# Mutating a minibinder against a DUF4440 domain-containing protein

Target, the DUF4440 domain-containing protein from Oesophagostomum dentatum: MSPSEEAKTVIKPLFDDYTKHMKDHELDKAAEHLDPNFVAVRVGKKAIFGREQLKKEFEESIEEYGKATSSEVTEEEYVMVGDFAVVKGHFEATSEKKGVVKGKFTQIWRKHGDTYLLLHDEVDLA

Starting binder, a helical minibinder of 88 residues: MKKLTAKELIDLIFKFQLKSINLEFDDSEEEQKFLSKGLGKSAKLFRMAIEYAESDGDDDKLHKEILKEISKIKENFEKEKKELKKKK

The predicted pose of the binder on its target:
Amino acid sequence: MSPSEEAKTVIKPLFDDYTKHMKDHELDKAAEHLDPNFVAVRVGKKAIFGREQLKKEFEESIEEYGKATSSEVTEEEYVMVGDFAVVKGHFEATSEKKGVVKGKFTQIWRKHGDTYLLLHDEVDLA
Amino acid sequence: MKKLTAKELIDLIFKFQLKSINLEFDDSEEEQKFLSKGLGKSAKLFRMAIEYAESDGDDDKLHKEILKEISKIKENFEKEKKELKKKK
């Protein structure tokens, strides 16, 4: 099994569960995936640290963009680097207030015992 | 300069990211923008380290470039932090 296939096997269930909870606005469940040192970055705009700031930023994003009426992640790439598993990809979402929003993302998950927790979530909007 | 594995490079970049967060975790909008800029620069390093890992750690040229970029970014971060504090 290649490192990329190993990373996908390990991380895709976690990535999908996190993403689903975020889409469904189940923020407490999404937050269960977060490393204690979690950082989210919107490149060139802002950074947040931790679970509470993530929830606040998500709610502010909904107010700014409205809810996503559709979303798609494409060109997913998985890389295993020691105790880190990285997923990169492109996304496109249709927002209620700002139309089509596109960008790239990079997530770094760090091993904690038998699971991984999301340590870094970076979004670079087009 | 020691040759590091891809894992060690990612650990080094993450330690820099944490240092950035701990030094600049303040409520002001100006400091949040400074933090975001620094974390954006660390994201470039992560992408380079991932590329190095994909070469199975055999790209000595890329390894040197990553270490050089880490040093440059750390130096610029400290300089910009000092300038931010002067404006306060």
């Amino acid at each position: 099994m290649s490192p990329s296939e190993e990373a996908k096997t390990v991380i895709k269930p976690l990535f999908d569960d996190y993403t689903k909870h975020m889409k469904d606005h189940e923020l407490d469940k999404a937050a269960e995936h977060l490393d204690p040192n979690f950082v989210a970055v919107r490149v060139g705009k802002k950074a947040i640290f931790g679970r509470e700031q993530l929830k606040k930023e998500f709610e502010e994003s909904i107010e700014e963009y409205g809810k996503a009426t559709s979303s798609e992640v494409t060109e997913e790439e998985y890389v295993m680097v020691g105790d880190f598993a990285v997923v990169k990809g492109h996304f496109e979402a249709t927002s209620e207030k700002k139309g089509v929003v596109k960008g790239k993302f990079t997530q770094i998950w760090r091993k904690h015992g038998d699971t991984y927790l999301l340590l870094h979530d970076e979004v670079d909007l087009a | 300069m020691k040759k590091l594995t891809a894992k060690e490079l990612i650990d080094l970049i993450f330690k820099f990211q944490l240092k950035s967060i701990n030094l600049e975790f303040d409520d002001s909008e100006e400091e949040q923008k400074f933090l975001s800029k620094g974390l954006g620069k660390s994201a470039k390093l992560f992408r380079m380290a991932i590329e190095y890992a994909e070469s199975d750690g055999d790209d000595d040229k890329l390894h040197k470039e990553i270490l050089k970029e880490i040093s440059k970014i750390k130096e610029n971060f400290e300089k910009e932090k000092k300038e931010l504090k002067k404006k306060k």

The site lies mostly on the target's strands and takes in some loop residues. It mixes nonpolar side chains, such as V39, V41, V81, F84, V86 and I108, with polar and charged ones, such as N37, E77, D83, K88, R110 and E122.

All structures and binding effects here are computational predictions, with no experimental measurement behind them. Each round mutates the binder and compares the result with the current lead, the best design up to that point.

## Helix 2 and the start of helix 1

Round 1 tries A43Y in helix 2, and predicted binding is reduced. The model cannot settle on a placement for either the starting design or this variant, so there are no reliable contacts to explain the difference. The starting design remains the current lead.

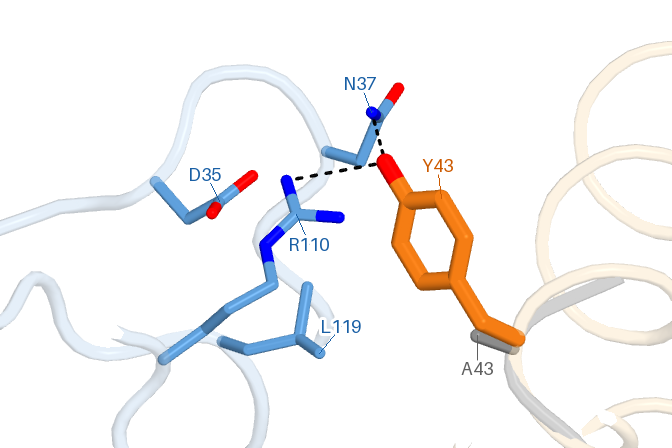
A43Y near target D35, N37, R110 and L119, with the old binder laid onto the new pose, the old side chain in gray, the new one in orange and target residues in blue. Dashes in these pictures mark polar contacts in a single prediction; the text counts only contacts that most of the models share.

In round 2, K7E in helix 1 gives greatly improved predicted binding. The binder, previously without a dependable position, now docks with E7 against target V81, G82 and F84 and hydrogen-bonded to the backbone of target D83. The gain comes even though E7 and D83 are both negative, so charge pairing with D83 cannot account for it. Removing the lysine may matter as much as adding the glutamate. K7E is carried forward as the current lead.

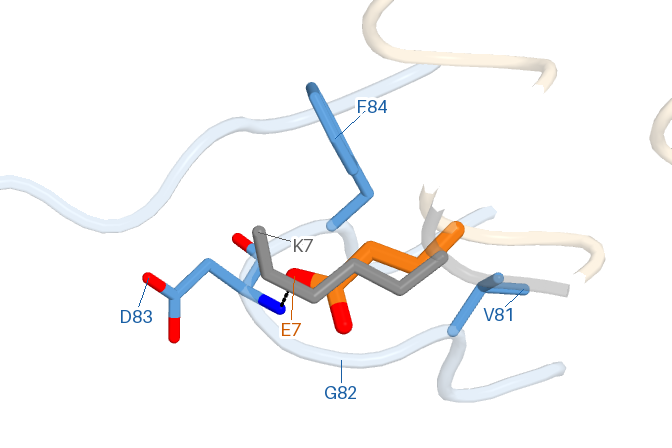
K7E with target V81, G82, D83 and F84.

Round 3 makes R47V in helix 2, and predicted binding is sharply reduced. Binder R47 rests against target E122 and forms a salt bridge with it. Valine is short and uncharged, and with it the whole binding mode becomes uncertain, which suggests that this charge pair helps hold the binder in place. R47 stays.

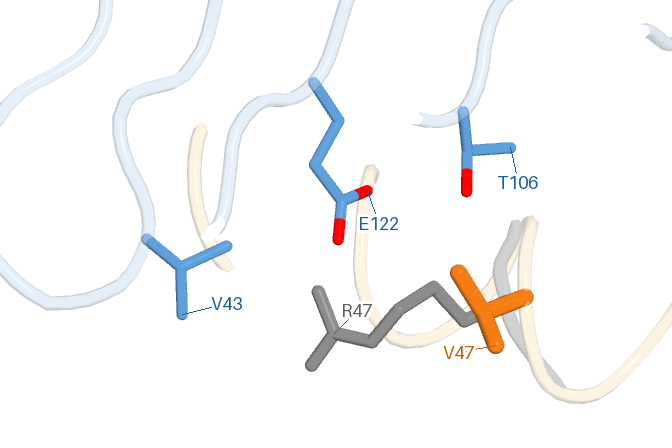
R47V near target V43, T106 and E122, with the variant laid onto the earlier design's pose.

## Along the two contact helices

With L18I in round 4, predicted binding is essentially unchanged. Both isomers touch target N37 from helix 1. Elsewhere, binder S36 picks up target K46 and binder A43 picks up target E122, while binder F14 loses target R110. These shifts bring no net benefit, and the current lead keeps L18.

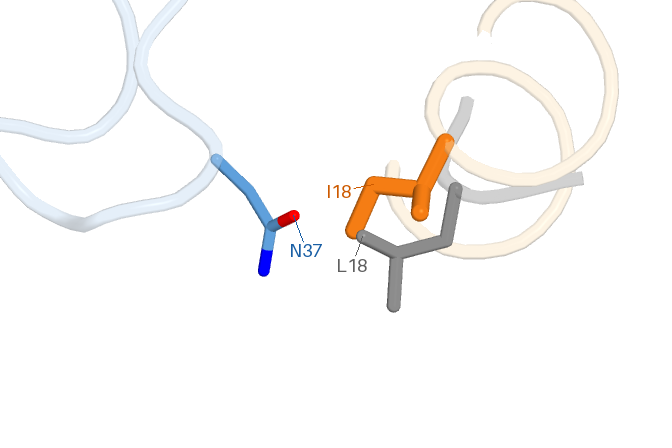
L18I with target N37.

Round 5 reverses a charge in helix 2 with E54K, and predicted binding is reduced. Binder E54 forms a salt bridge with target K88 while lying close to the like-charged target E77. Lysine bridges to E77 instead, but the K88 pairing goes, and binder R47 no longer packs against target E122. The new salt bridge apparently does not make up for these losses, so E54 is retained.

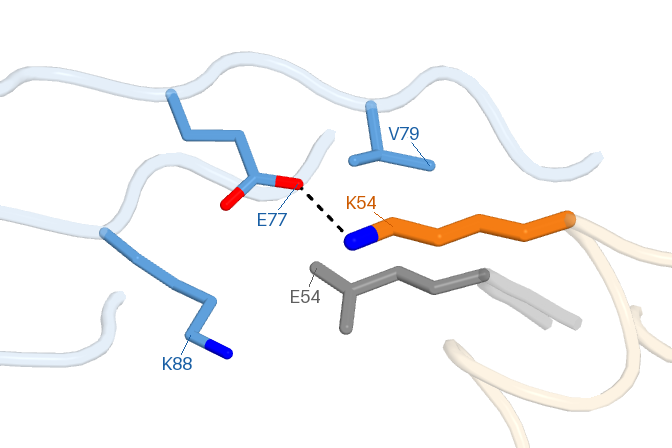
E54K with target E77, V79 and K88.

Round 6 returns to A43Y, now on the K7E background, and predicted binding is greatly reduced. Binder A43 sits against target V41, whereas the tyrosine variant has no trustworthy docked position. A likely reading is that helix 2 lies too close to the target here to admit a large ring. Alanine stays.

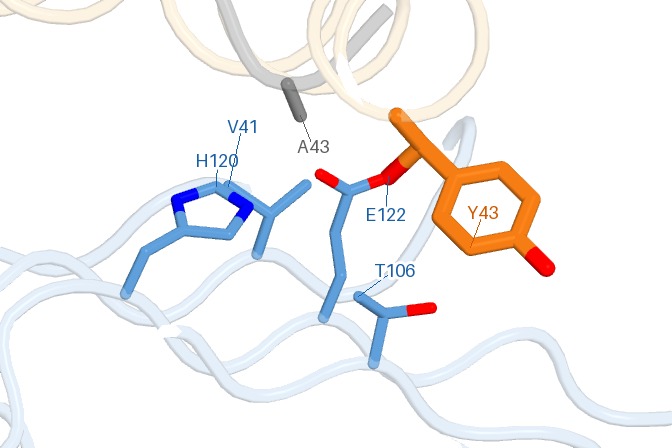
A43Y with target V41, T106, H120 and E122.

R47K, in round 7, leaves predicted binding reduced. Lysine keeps the positive charge but makes no consistent contact with the target, so the salt bridge to target E122 disappears. Binder A43 also loses target V41, and binder I50 loses target I108. Taken with R47V, this suggests that the position needs arginine's reach and its broad, hydrogen-bonding guanidinium group as well as its charge. The current lead is kept.

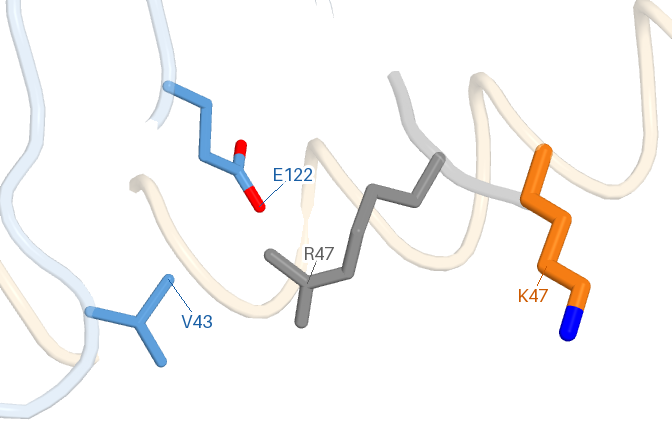
R47K with target V43 and E122.

Round 8 introduces I10F in helix 1, and predicted binding is greatly improved. Isoleucine touches target V81 and F84; phenylalanine keeps both and extends to target V86 and I108. The larger ring probably covers this nonpolar patch more completely.

The surrounding interface adjusts too. Binder I21 gains target N37 and binder L39 gains target I48, while binder E7, F46 and I50 lose their contacts with target F84, H120 and I108, respectively. K7E+I10F becomes the current lead.

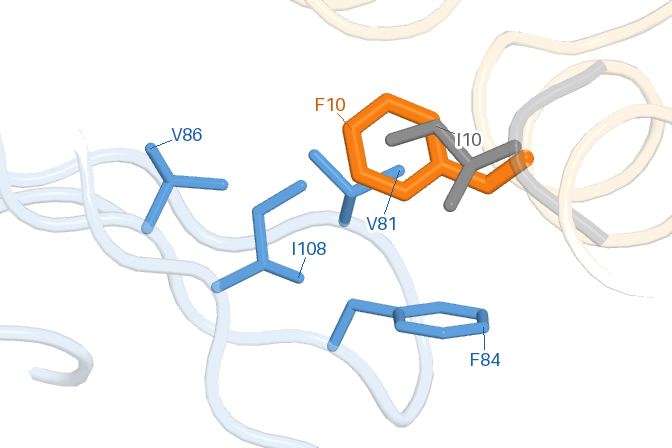
I10F with target V81, F84, V86 and I108.

When round 9 repeats L18I with F10 in place, predicted binding is reduced. Residue 18 still touches target N37. Binder Q17 gains a hydrogen bond to the N37 backbone and binder F46 regains target H120, but binder L39 loses target I48. These contacts do not clearly explain the decline. A mutation that is neutral on one background can be costly on another, and L18 is kept.

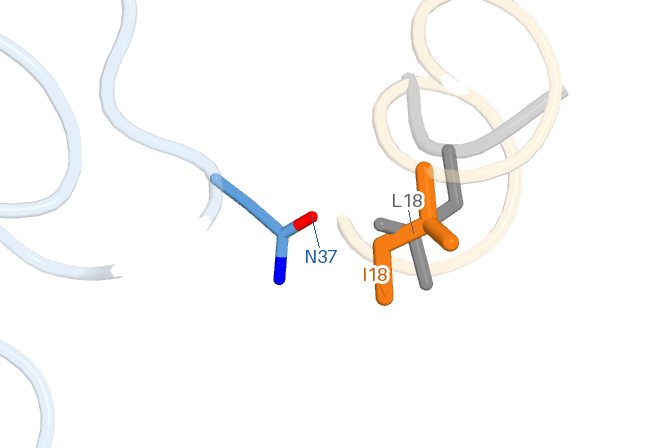
L18I with target N37.

## The near end of helix 2 and the middle of helix 1

Round 10 shortens a helix 2 side chain with Q32N, and predicted binding is about the same. Neither amide makes lasting contact with the target, which fits the lack of effect. The mutation is not adopted.

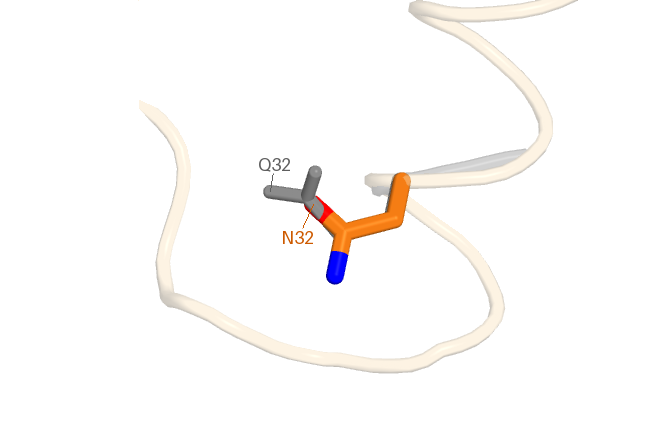
Q32N, with no target residue close enough to be drawn.

Predicted binding is effectively unchanged by F14L in round 11. Like phenylalanine, leucine lies against target R110 and L119, and it also reaches target F84. Binder E7 regains target F84 and binder I50 regains target I108, while binder I21 loses target N37. A sizeable nonpolar side chain seems sufficient at this helix 1 position, with or without a ring. The current lead keeps F14.

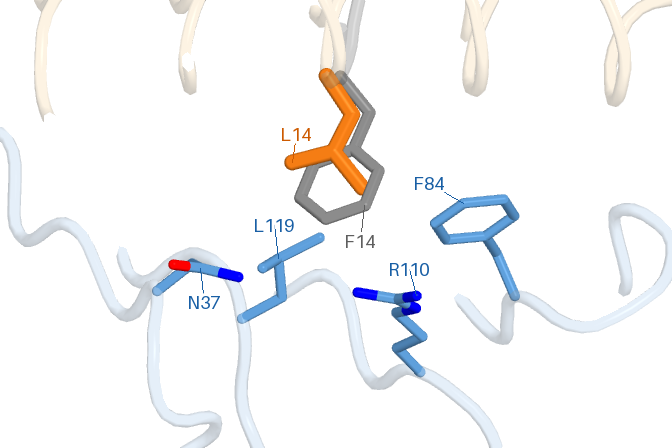
F14L with target N37, F84, R110 and L119.

Round 12 tests S36E in helix 2, with predicted binding largely unchanged. Binder S36 hydrogen-bonds to the backbone of target A47. Glutamate preserves that bond and adds packing against target K46 and A47, though no salt bridge with the lysine appears. The extra contact brings no evident gain, so S36 stays.

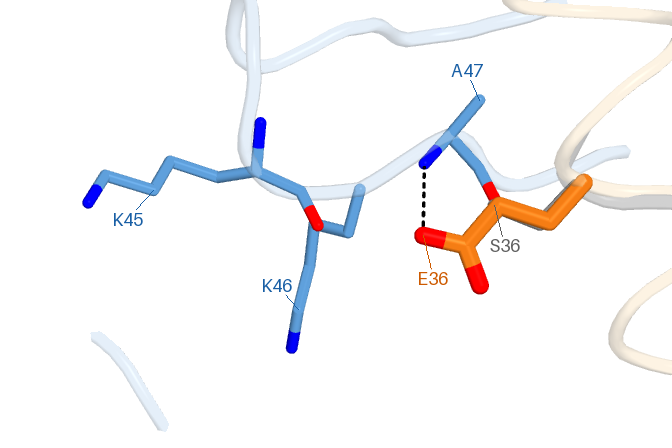
S36E with target K45, K46 and A47.

In round 13, Q17A leaves predicted binding strongly reduced. Binder Q17 packs against target V39 from helix 1, and alanine is too short to keep that contact. The losses spread: binder F14 lets go of target R110, binder I21 of target N37, and binder L39 of target I48. Although polar, the glutamine seems to act as a packing residue that helps seat both helices. It is retained.

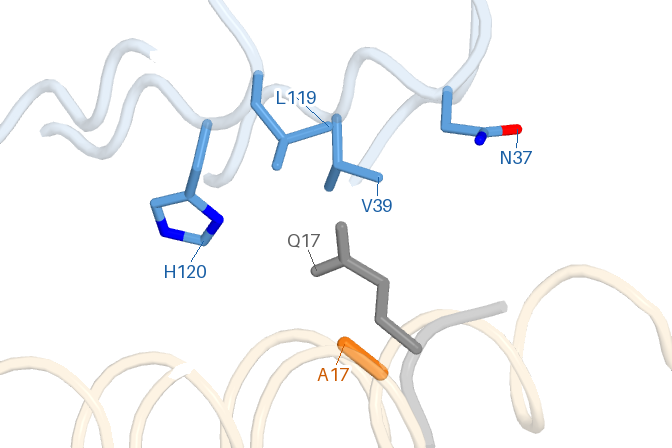
Q17A with target N37, V39, L119 and H120.

Round 14 places a ring on helix 2 with G40F, and predicted binding is roughly unchanged. Glycine only grazes target A47, whereas phenylalanine spreads over target V41, K45, K46 and A47, and binder I50 regains target I108. There is apparently room for bulk here, but the contacts do not explain why it yields no benefit. G40 remains in the current lead.

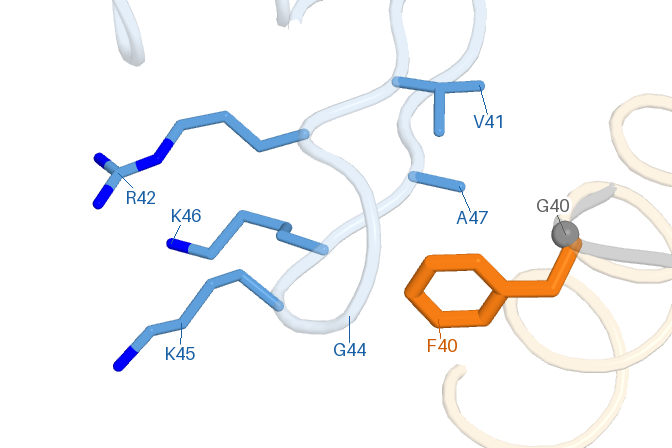
G40F with target V41, R42, G44, K45, K46 and A47.

## Helix 3

After I70L in round 15, predicted binding is essentially unchanged. Neither side chain engages the target in a sustained way, and exchanging one nonpolar isomer for the other probably disturbs the binder little. The current lead keeps I70.

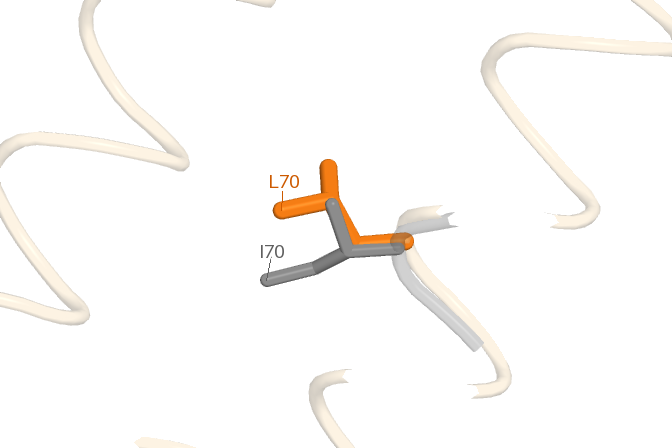
I70L, with no target residue close enough to be drawn.

Round 16 makes K68E, and predicted binding again stays about the same. Residue 68 has no regular partner on the target with either charge, which likely explains why this reversal is tolerated while the one at binder position 54 is not. It is not carried forward.

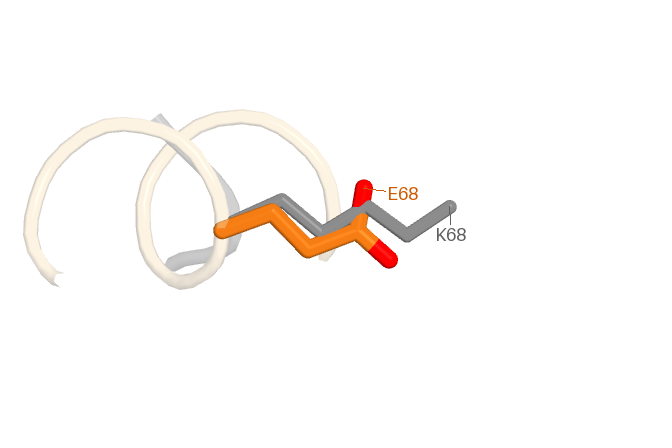
K68E, with no target residue close enough to be drawn.

## Helix 1 beside target V81 and F84

Round 17 tries E7H, and predicted binding is practically unchanged. Histidine keeps the packing against target V81 and G82 and adds target F84. It gives up the hydrogen bond to the backbone of target D83, but also removes the like-charge pairing with that residue, and these effects may offset each other. Neither a negative charge nor that hydrogen bond appears essential once F10 is present. E7 stays in the current lead.

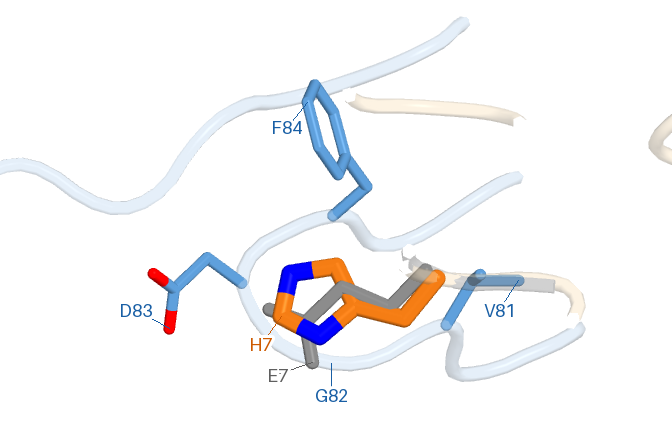
E7H with target V81, G82, D83 and F84.

With F10A in round 18, predicted binding is greatly reduced. The ring that covers target V81, F84, V86 and I108 shrinks to a methyl group, and the model can no longer place the binder with confidence. The order of phenylalanine, then isoleucine, then alanine suggests that this patch rewards nonpolar bulk. F10 is kept.

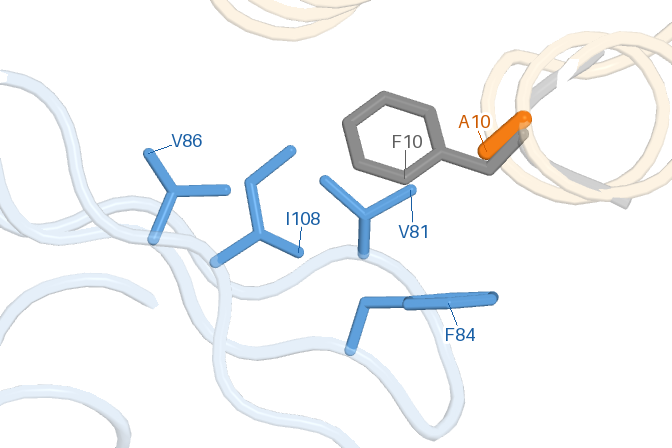
F10A near target V81, F84, V86 and I108, with the variant laid onto the earlier design's pose.

## What this target wants from a binder

The best design overall is K7E+I10F. Its predicted binding is greatly improved over the start, and its interface is modelled with confidence.

Final binder: MKKLTAEELFDLIFKFQLKSINLEFDDSEEEQKFLSKGLGKSAKLFRMAIEYAESDGDDDKLHKEILKEISKIKENFEKEKKELKKKK

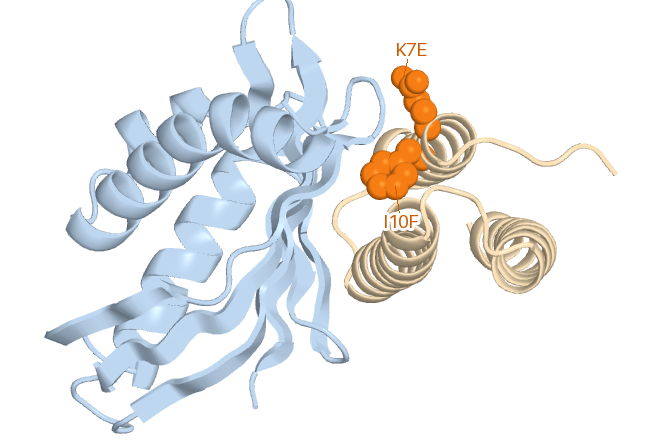
The whole final complex, with the target in pale blue, the binder in pale orange and the side chains that differ from the start as orange spheres.

On binder helix 1, the predictions favor a large nonpolar side chain at position 10, with phenylalanine the best of those tried, to cover target V81, F84, V86 and I108. They also favor Q17 against target V39, and glutamate or histidine at position 7 beside the target's G82–D83 loop. Position 14 accepts phenylalanine or leucine against target R110 and L119, and leucine is the safer choice at position 18.

On helix 2, they favor a small residue at position 43 against target V41, arginine at 47 to pair with target E122, and glutamate at 54 to pair with target K88. Binder L39, F46 and I50, along with I21 on helix 1, add nonpolar packing in the model, though none is tested by mutation. Added bulk at positions 36 and 40 brings no predicted gain, nor do the changes at the noncontacting positions 32, 68 and 70.

The predictions argue against lysine at binder positions 7, 47 and 54, valine at 47, tyrosine at 43, and trimming position 10 or 17 to alanine.